The target was a regulator of ribonuclease activity B domain-containing protein from Caryophanon.

Target sequence: MTTFPQDEDGLVLQELADEGVDFNVLHDIDFFVGAPSEKAANDIKAAIEEADFSAEVAFDEEVNDWTVFVYVSAHLDYDILKEIQETLDALAKPYDGFSDGWAVLLPEQE

Starting minibinder sequence: EERLRVVFGFPIDAESSAEIRAILEEFRELIAKSRSMPPEERQLFIRKVLYRTVRKVRAVLEAQAQ

All structures and binding effects described here were computed, not measured.

## Step 1: R3N, I12V, R55K

In the binder, Arg3 made a backbone hydrogen bond and a salt bridge with target Glu108, Ile12 grazed target Glu15, and Arg55 met target Val63 and Asp65. With all three mutations in place, predicted binding was about the same, so the starting design remained the incumbent. Asn3 kept the backbone bond, Val12 made no lasting contact, and Lys55 paired with target Asp65 and Asp100. Keeping that bond and charge probably sufficed.

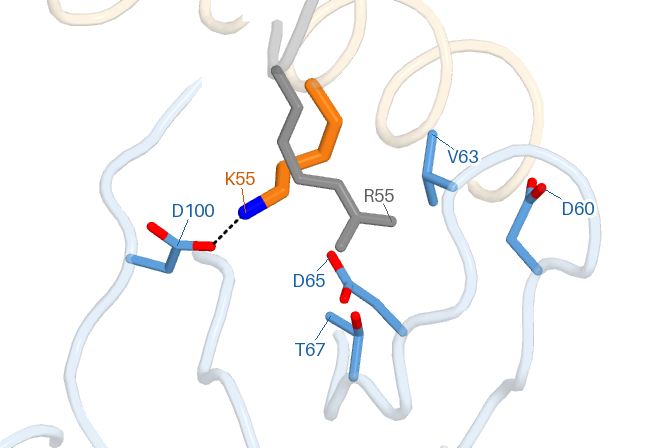
R55K near target Asp65 and Asp100, with the old side chain gray, the new one orange and target residues blue. Only one of the repeated predictions is pictured each time, with dashes for its possible hydrogen bonds; the text counts only contacts that most of the models share.

## Step 2: R5W, F8Y, L50Y, Y51N

On the binder's strand, Arg5 paired with target Glu19 and Phe8 brushed target Trp102. On its second helix, Leu50 and Tyr51 covered target Phe32. This variant was predicted to lose much affinity and was dropped. No reliable complex emerged, though losing both a salt bridge and an aromatic contact could explain the decline.

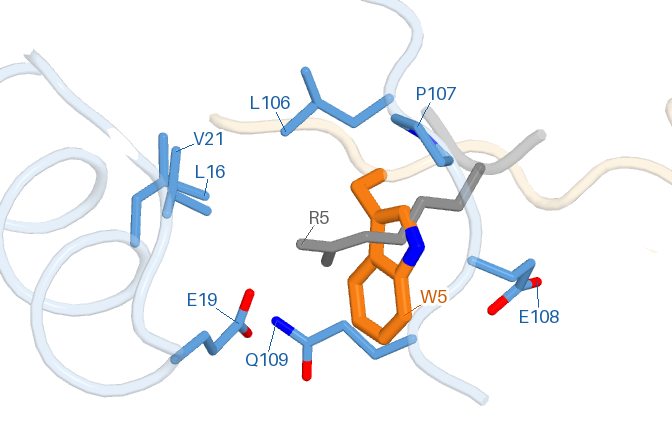
R5W laid onto the earlier pose, near target Glu19 and Leu106.

## Step 3: V6P, I12V, S17D, R55K

Binder Val6 rested on target Leu105, Ile12 and Ser17 had little or no contact, and Arg55 paired with target Asp65. What these mutations did to predicted binding was essentially nothing, and the incumbent stayed. Pro6 only skimmed the target, while Lys55 preserved the salt bridge, again suggesting that either basic residue could serve.

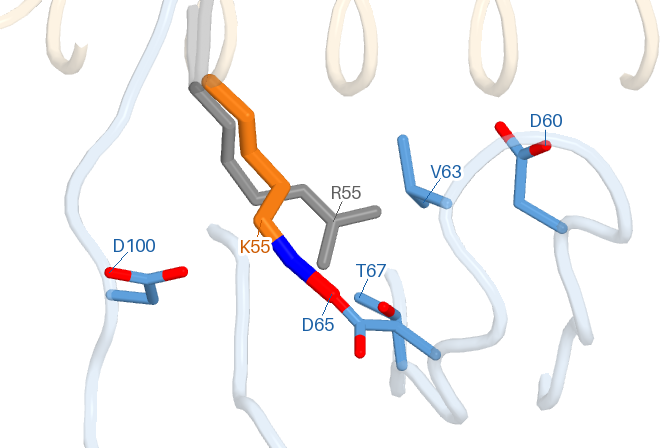
R55K near target Val63 and Asp65.

## Step 4: L4F, Y51R, V57I

Binder Leu4 lay loosely along the target's last strand, and Val57 made no steady contact. Tyr51 sat against target Phe32, Thr67 and Phe69 and hydrogen-bonded to Asp100. For predicted binding, the combination was harmful, and it was discarded. Phe4 reached target Leu105 and Arg51 bridged target Asp65 and Asp100, but neighbouring helix contacts disappeared. The added salt bridges perhaps could not replace a ring on this aromatic patch.

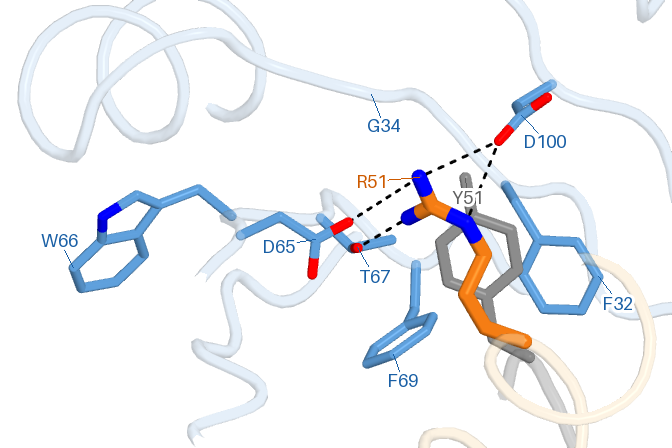
Y51R among target Phe32, Asp65, Phe69 and Asp100.

## Step 5: E2R, L4F, R5K, F10L

Binder Glu2 touched target Pro107, Leu4 grazed the same stretch, Arg5 paired with target Glu19, and Phe10 leaned on target Glu8. The computed verdict was impairment, leaving the incumbent in place. Lys5 retained arginine's contacts and Phe4 met target Leu105, but Arg2 and Leu10 lost their partners, possibly loosening both ends of the binder's strand.

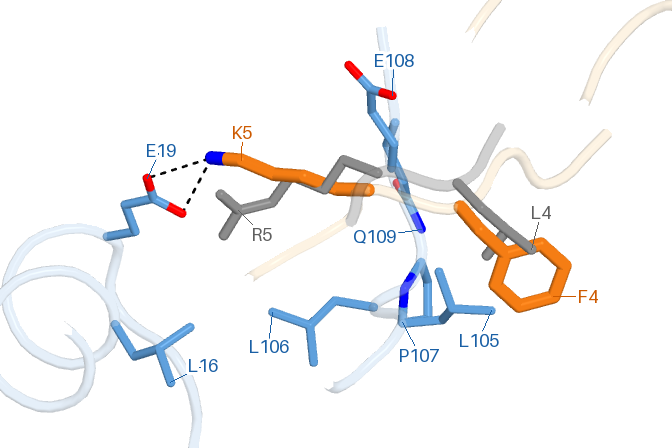
R5K and L4F near target Glu19, Leu105 and Leu106.

## Step 6: L44V, R55P

Both mutations fell in the binder's second helix, where Leu44 touched target Phe69 and Arg55 paired with target Asp65. The predicted outcome was a steep decline, and neither was kept. The complex could not be modelled with confidence. Proline removes both the charge and a backbone hydrogen-bond donor, so it may have distorted the helix.

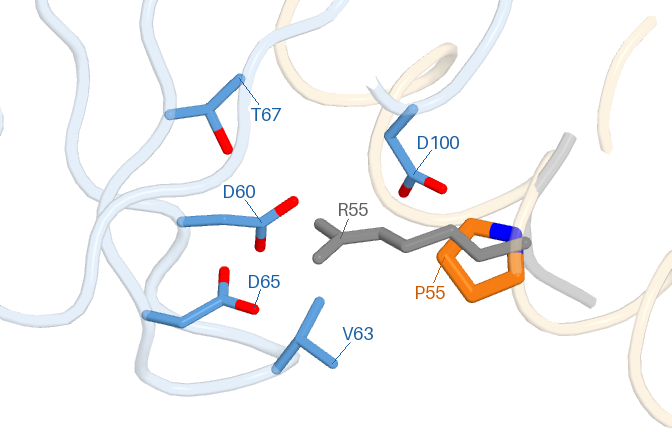
R55P laid onto the earlier pose, near target Val63 and Asp65.

## Step 7: L4Y, L44F, V54M

Binder Leu4 had only glancing contacts, Leu44 touched target Phe69, and Val54 touched target Phe32. With these mutations, the binder was expected to bind better, and it became the incumbent. Tyr4 lay along target Leu105 to Pro107, Phe44 spanned target Glu56, Ala58 and Phe69, and Met54 covered target Phe32 and Asp100. Larger side chains probably filled unused space, although their separate contributions were unknown.

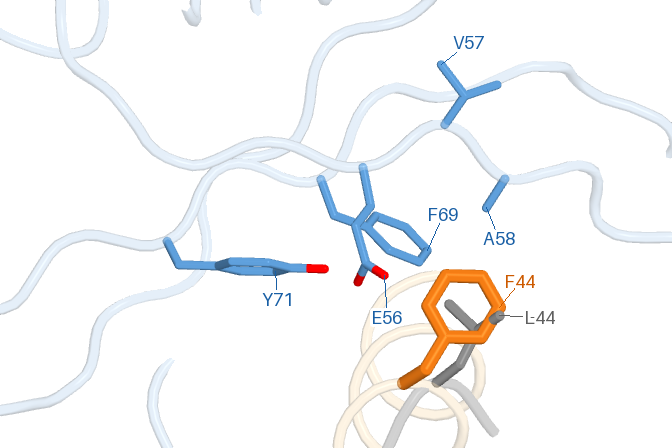
L44F against target Glu56, Ala58 and Phe69.

## Step 8: R3I, F44Y, R55H, R58K

Binder Arg3 bonded to the backbone of target Glu108, Phe44 covered the patch around target Ala58, and Arg55 and Arg58 paired with target Asp65 and Asp100, respectively. The variant was predicted to lose affinity and was set aside. Ile3 and Lys58 preserved their bonds, but Tyr44 retained only target Glu56, and mostly uncharged His55 gave up the salt bridge. Either loss could have mattered.

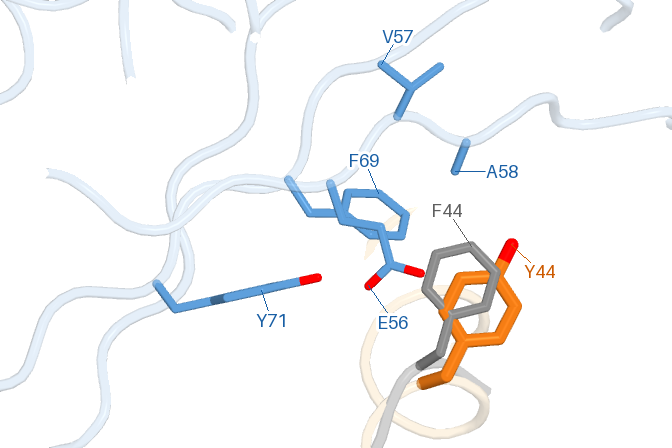
F44Y near target Glu56, Ala58 and Phe69.

## Step 9: E1D, F27Y, F44I, M54E

Binder Glu1 was free of the target. Phe27, on the first helix, touched target Leu105, Phe44 lay on the target's sheet, and Met54 met target Phe32 and Asp100. The effect was to reduce predicted binding, so the incumbent stood. Ile44 kept the same partners, but Tyr27 made only faint contact. Glu54 put negative charge beside target Asp100, which lost its bridge to binder Arg58, suggesting repulsion.

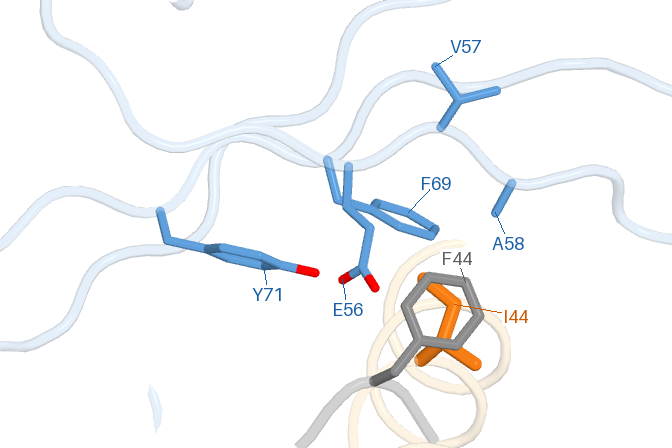
F44I beside target Glu56, Ala58 and Phe69.

## Step 10: F8G, R28F, Y51D

Binder Phe8 contacted target Ala103, Arg28 had no stable partner, and Tyr51 covered target Phe32 and Phe69. For modelled binding, these mutations were very harmful and were rejected. No trustworthy pose was found. Two interface rings had gone, and aspartate would probably be unwelcome near target Asp65 and Asp100.

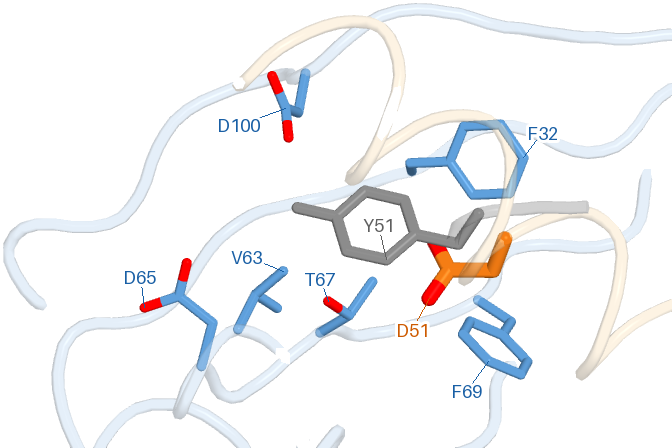
Y51D near target Phe32, Asp65 and Phe69.

## Step 11: R5V, G9W, F44K

Binder Arg5 and Gly9 made backbone hydrogen bonds to target Leu106 and Trp102, respectively, while Phe44 covered target Ala58 and Phe69. The predicted verdict was severe impairment, and the incumbent remained. Both bonds vanished, along with the salt bridge to target Glu19, and Lys44 merely grazed target Glu56. Tryptophan may not have fitted where glycine had, disrupting the pairing of the strands.

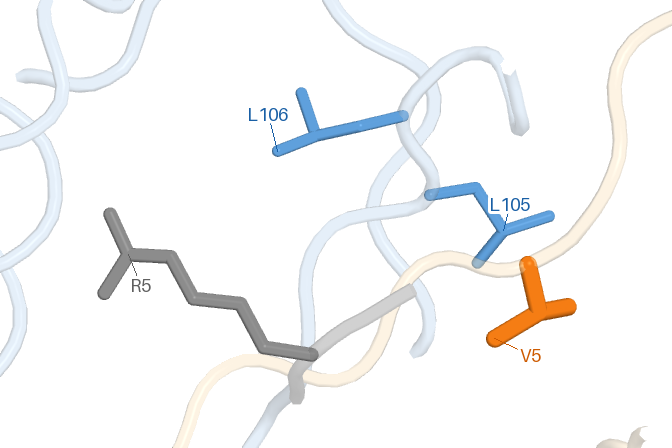
R5V near target Leu105 and Leu106, with the old binder laid onto the new pose.

## Step 12: P11V, Y51E, R58E

Binder Pro11 rested against target Glu8 and Leu11, while Tyr51 and Arg58 both bonded to target Asp100. The computed outcome was a large decline, and the variant was abandoned. Its placement was too uncertain to read contacts, but two new carboxylates facing an acidic surface were a likely cause.

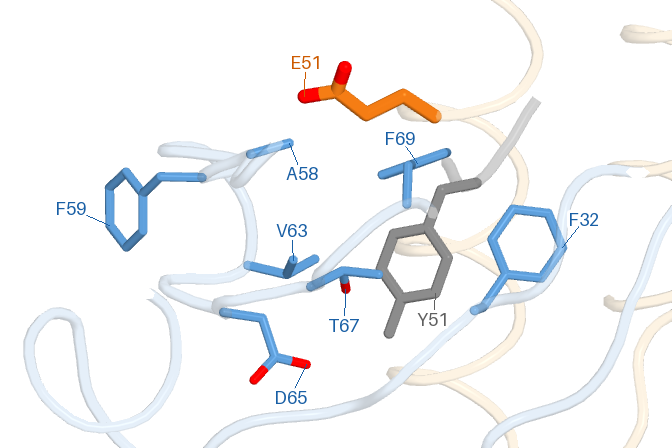
Y51E near target Phe32, Asp65 and Phe69.

## Step 13: R3A, V6P

Binder Arg3 now held target Glu108 only through the backbone, and Val6 touched target Leu105. With both mutations, the binder was predicted to bind better and became the incumbent. Ala3 kept the backbone bond, Pro6 made only light contact, and binder Leu50 regained target Ala103. These small shifts did not clearly explain the gain, and V6P had also appeared in the neutral step 3.

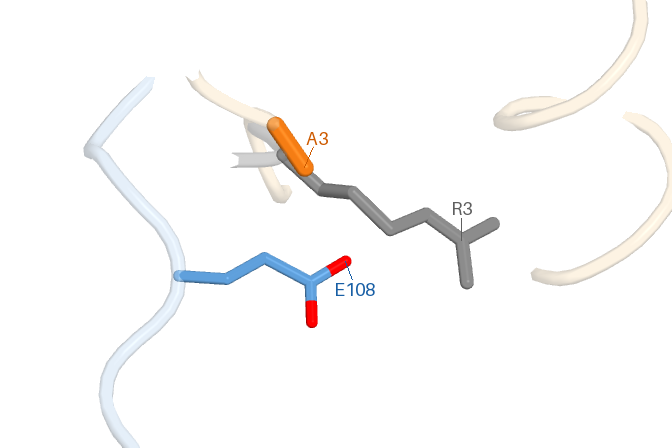
R3A beside target Glu108.

## Step 14: R5K, R58E

Binder Arg5 and Arg58 formed salt bridges with target Glu19 and Asp100, respectively. This variant was expected to lose affinity and was not retained. Lys5 kept its bridge but lost side-chain contact with target Leu106, while Glu58 faced a like charge. Repulsion was the obvious suspect, although R5K had also accompanied the decline in step 5.

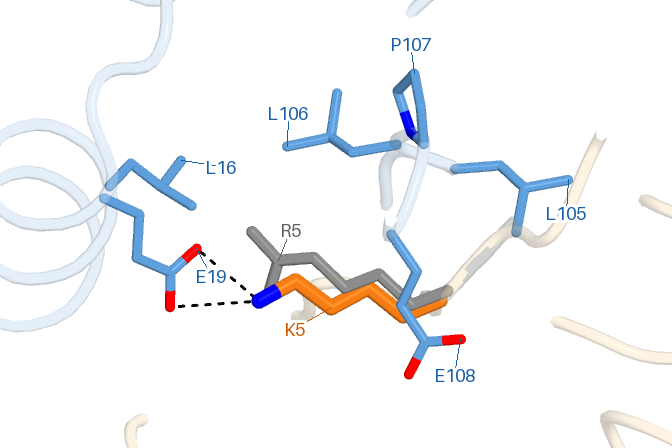
R5K near target Glu19, Leu106 and Glu108.

## Step 15: Y4V, F27Y, R47F, L50V

Binder Tyr4, Phe27 and Leu50 surrounded target Leu105, while Arg47 bonded to target Asp30 and Tyr71. Together the mutations lowered predicted binding, and the incumbent held. Phe47 kept the same neighbours without the polar bonds, Val4 lost target Pro107, Val50 lost target Ala103, and Tyr27 again had little contact. Several modest losses probably added up.

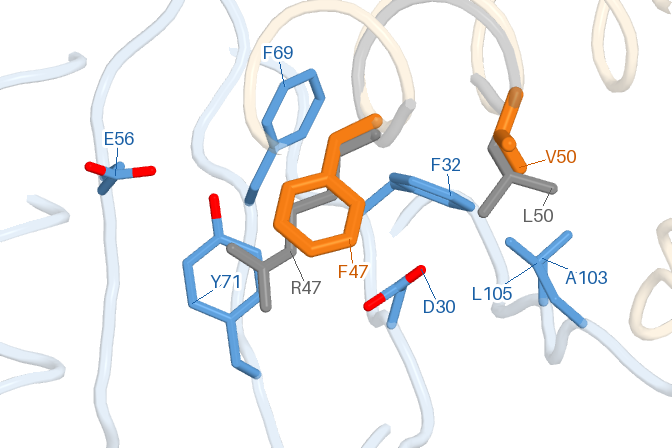
R47F and L50V near target Asp30, Tyr71, Ala103 and Leu105.

## Step 16: Y4L, F27H, L50Y, R52Y

The same three binder residues around target Leu105 were mutated, along with Arg52, which bridged target Asp60 and Glu62. For predicted binding, the set was strongly harmful and was dropped. Leu4 and Tyr50 retained only target Leu105, His27 disengaged, and Tyr52 touched target Asp60 without a compensating charge. Hydrophobic and electrostatic support seemed to weaken together.

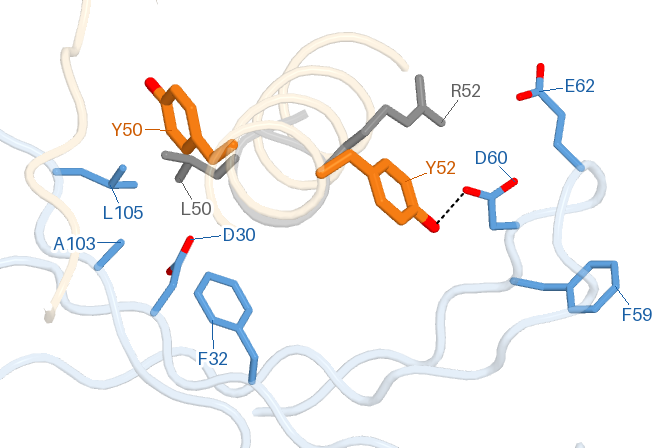
R52Y and L50Y near target Asp60, Glu62 and Leu105.

## Step 17: Y4F, P11E

Binder Tyr4 lay along target Leu105 to Pro107, and Pro11 met target Glu8 and Leu11. The modelled verdict was no real change, so the incumbent stayed. Phe4 kept every partner, suggesting that the hydroxyl was dispensable. Glu11 still touched target Leu11 and approached target Glu15, a like charge apparently tolerated at this edge.

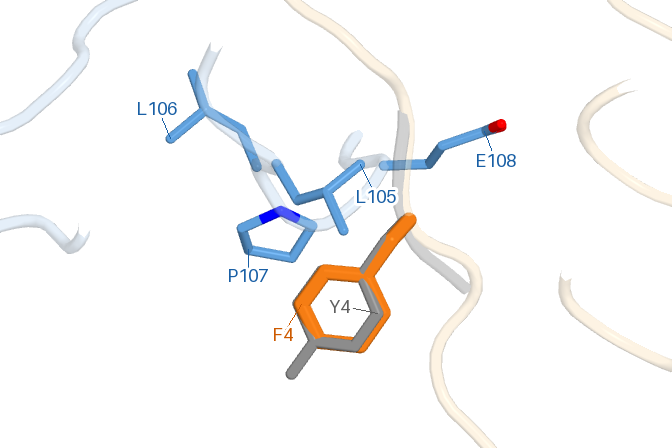
Y4F along target Leu105, Leu106 and Pro107.

## Step 18: Y4L, V7R, F10R

Binder Tyr4 covered target Leu105 to Pro107, Val7 nestled among target Leu16, Trp102, Val104 and Leu106, and Phe10 touched target Glu8. The predicted outcome was a sharp decline, and the mutations were discarded. Modelling gave no dependable arrangement. Despite the target's acidity, a long, charged arginine probably did not suit valine's hydrophobic pocket.

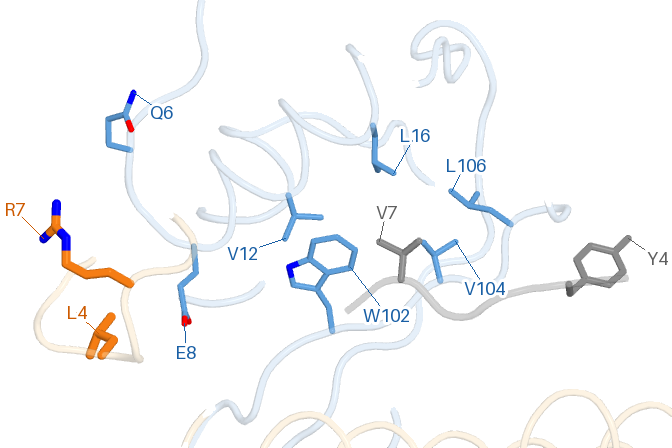
V7R and Y4L laid onto the earlier pose, near target Leu16, Trp102, Val104 and Leu106.

## Step 19: E1S, A3N, I12V, Q64A

Of these binder residues, only Ala3 had a steady partner, target Glu108. With the four mutations, the binder was predicted to bind better and became the incumbent. Asn3 preserved the backbone bond, the other three stayed clear, and binder Pro11 gained target Val12. The contacts explained little, though removing Glu1 might have eased long-range repulsion.

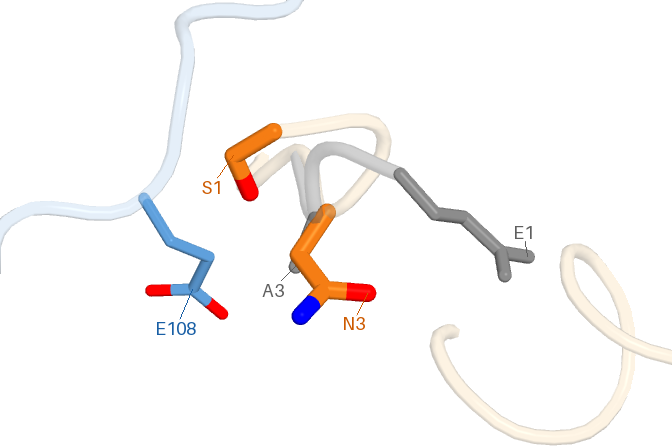
A3N and E1S, with target Glu108.

## The final design and the target's preferences

The design from step 19 was the best overall, with a confidently modelled interface and far better predicted binding than the start. It carried E1S, R3N, L4Y, V6P, I12V, L44F, V54M and Q64A.

Final sequence: SENYRPVFGFPVDAESSAEIRAILEEFRELIAKSRSMPPEERQFFIRKVLYRTMRKVRAVLEAAAQ

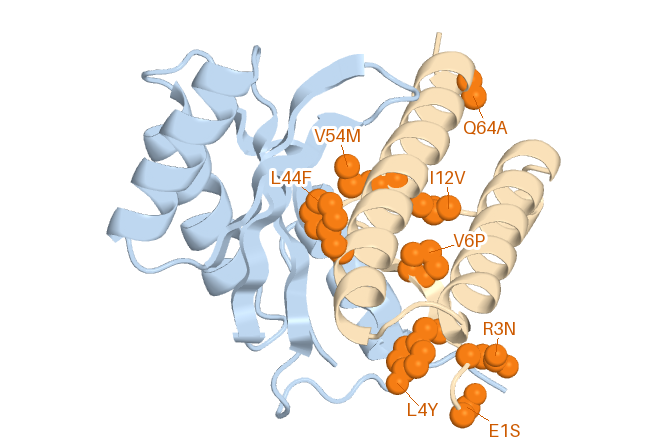
The final complex, with the target pale blue, the binder pale orange and the mutated side chains as orange spheres.

Although no mutation was tested alone, the predictions favored a binder strand that paired with target Trp102 to Glu108 through backbone bonds at positions 3, 5, 7 and 9. This strand suited an aromatic residue at 4, arginine at 5, a small hydrophobic residue at 7 and glycine at 9.

Across the target's sheet, they favored binder Phe27, Phe44, Leu50, Tyr51 and Met54, covering target Phe32, Ala58, Phe69 and Leu105. Around these, positive binder residues at 47, 48, 52, 55 and 58 met target Asp30, Glu61, Asp60 with Glu62, Asp65 and Asp100, respectively.

The changes to avoid, judging from the predictions, were acidic residues at binder positions 51, 54 or 58, proline within the second helix, bulk at 9, charge at 7 or 44, and loss of the ring at 51.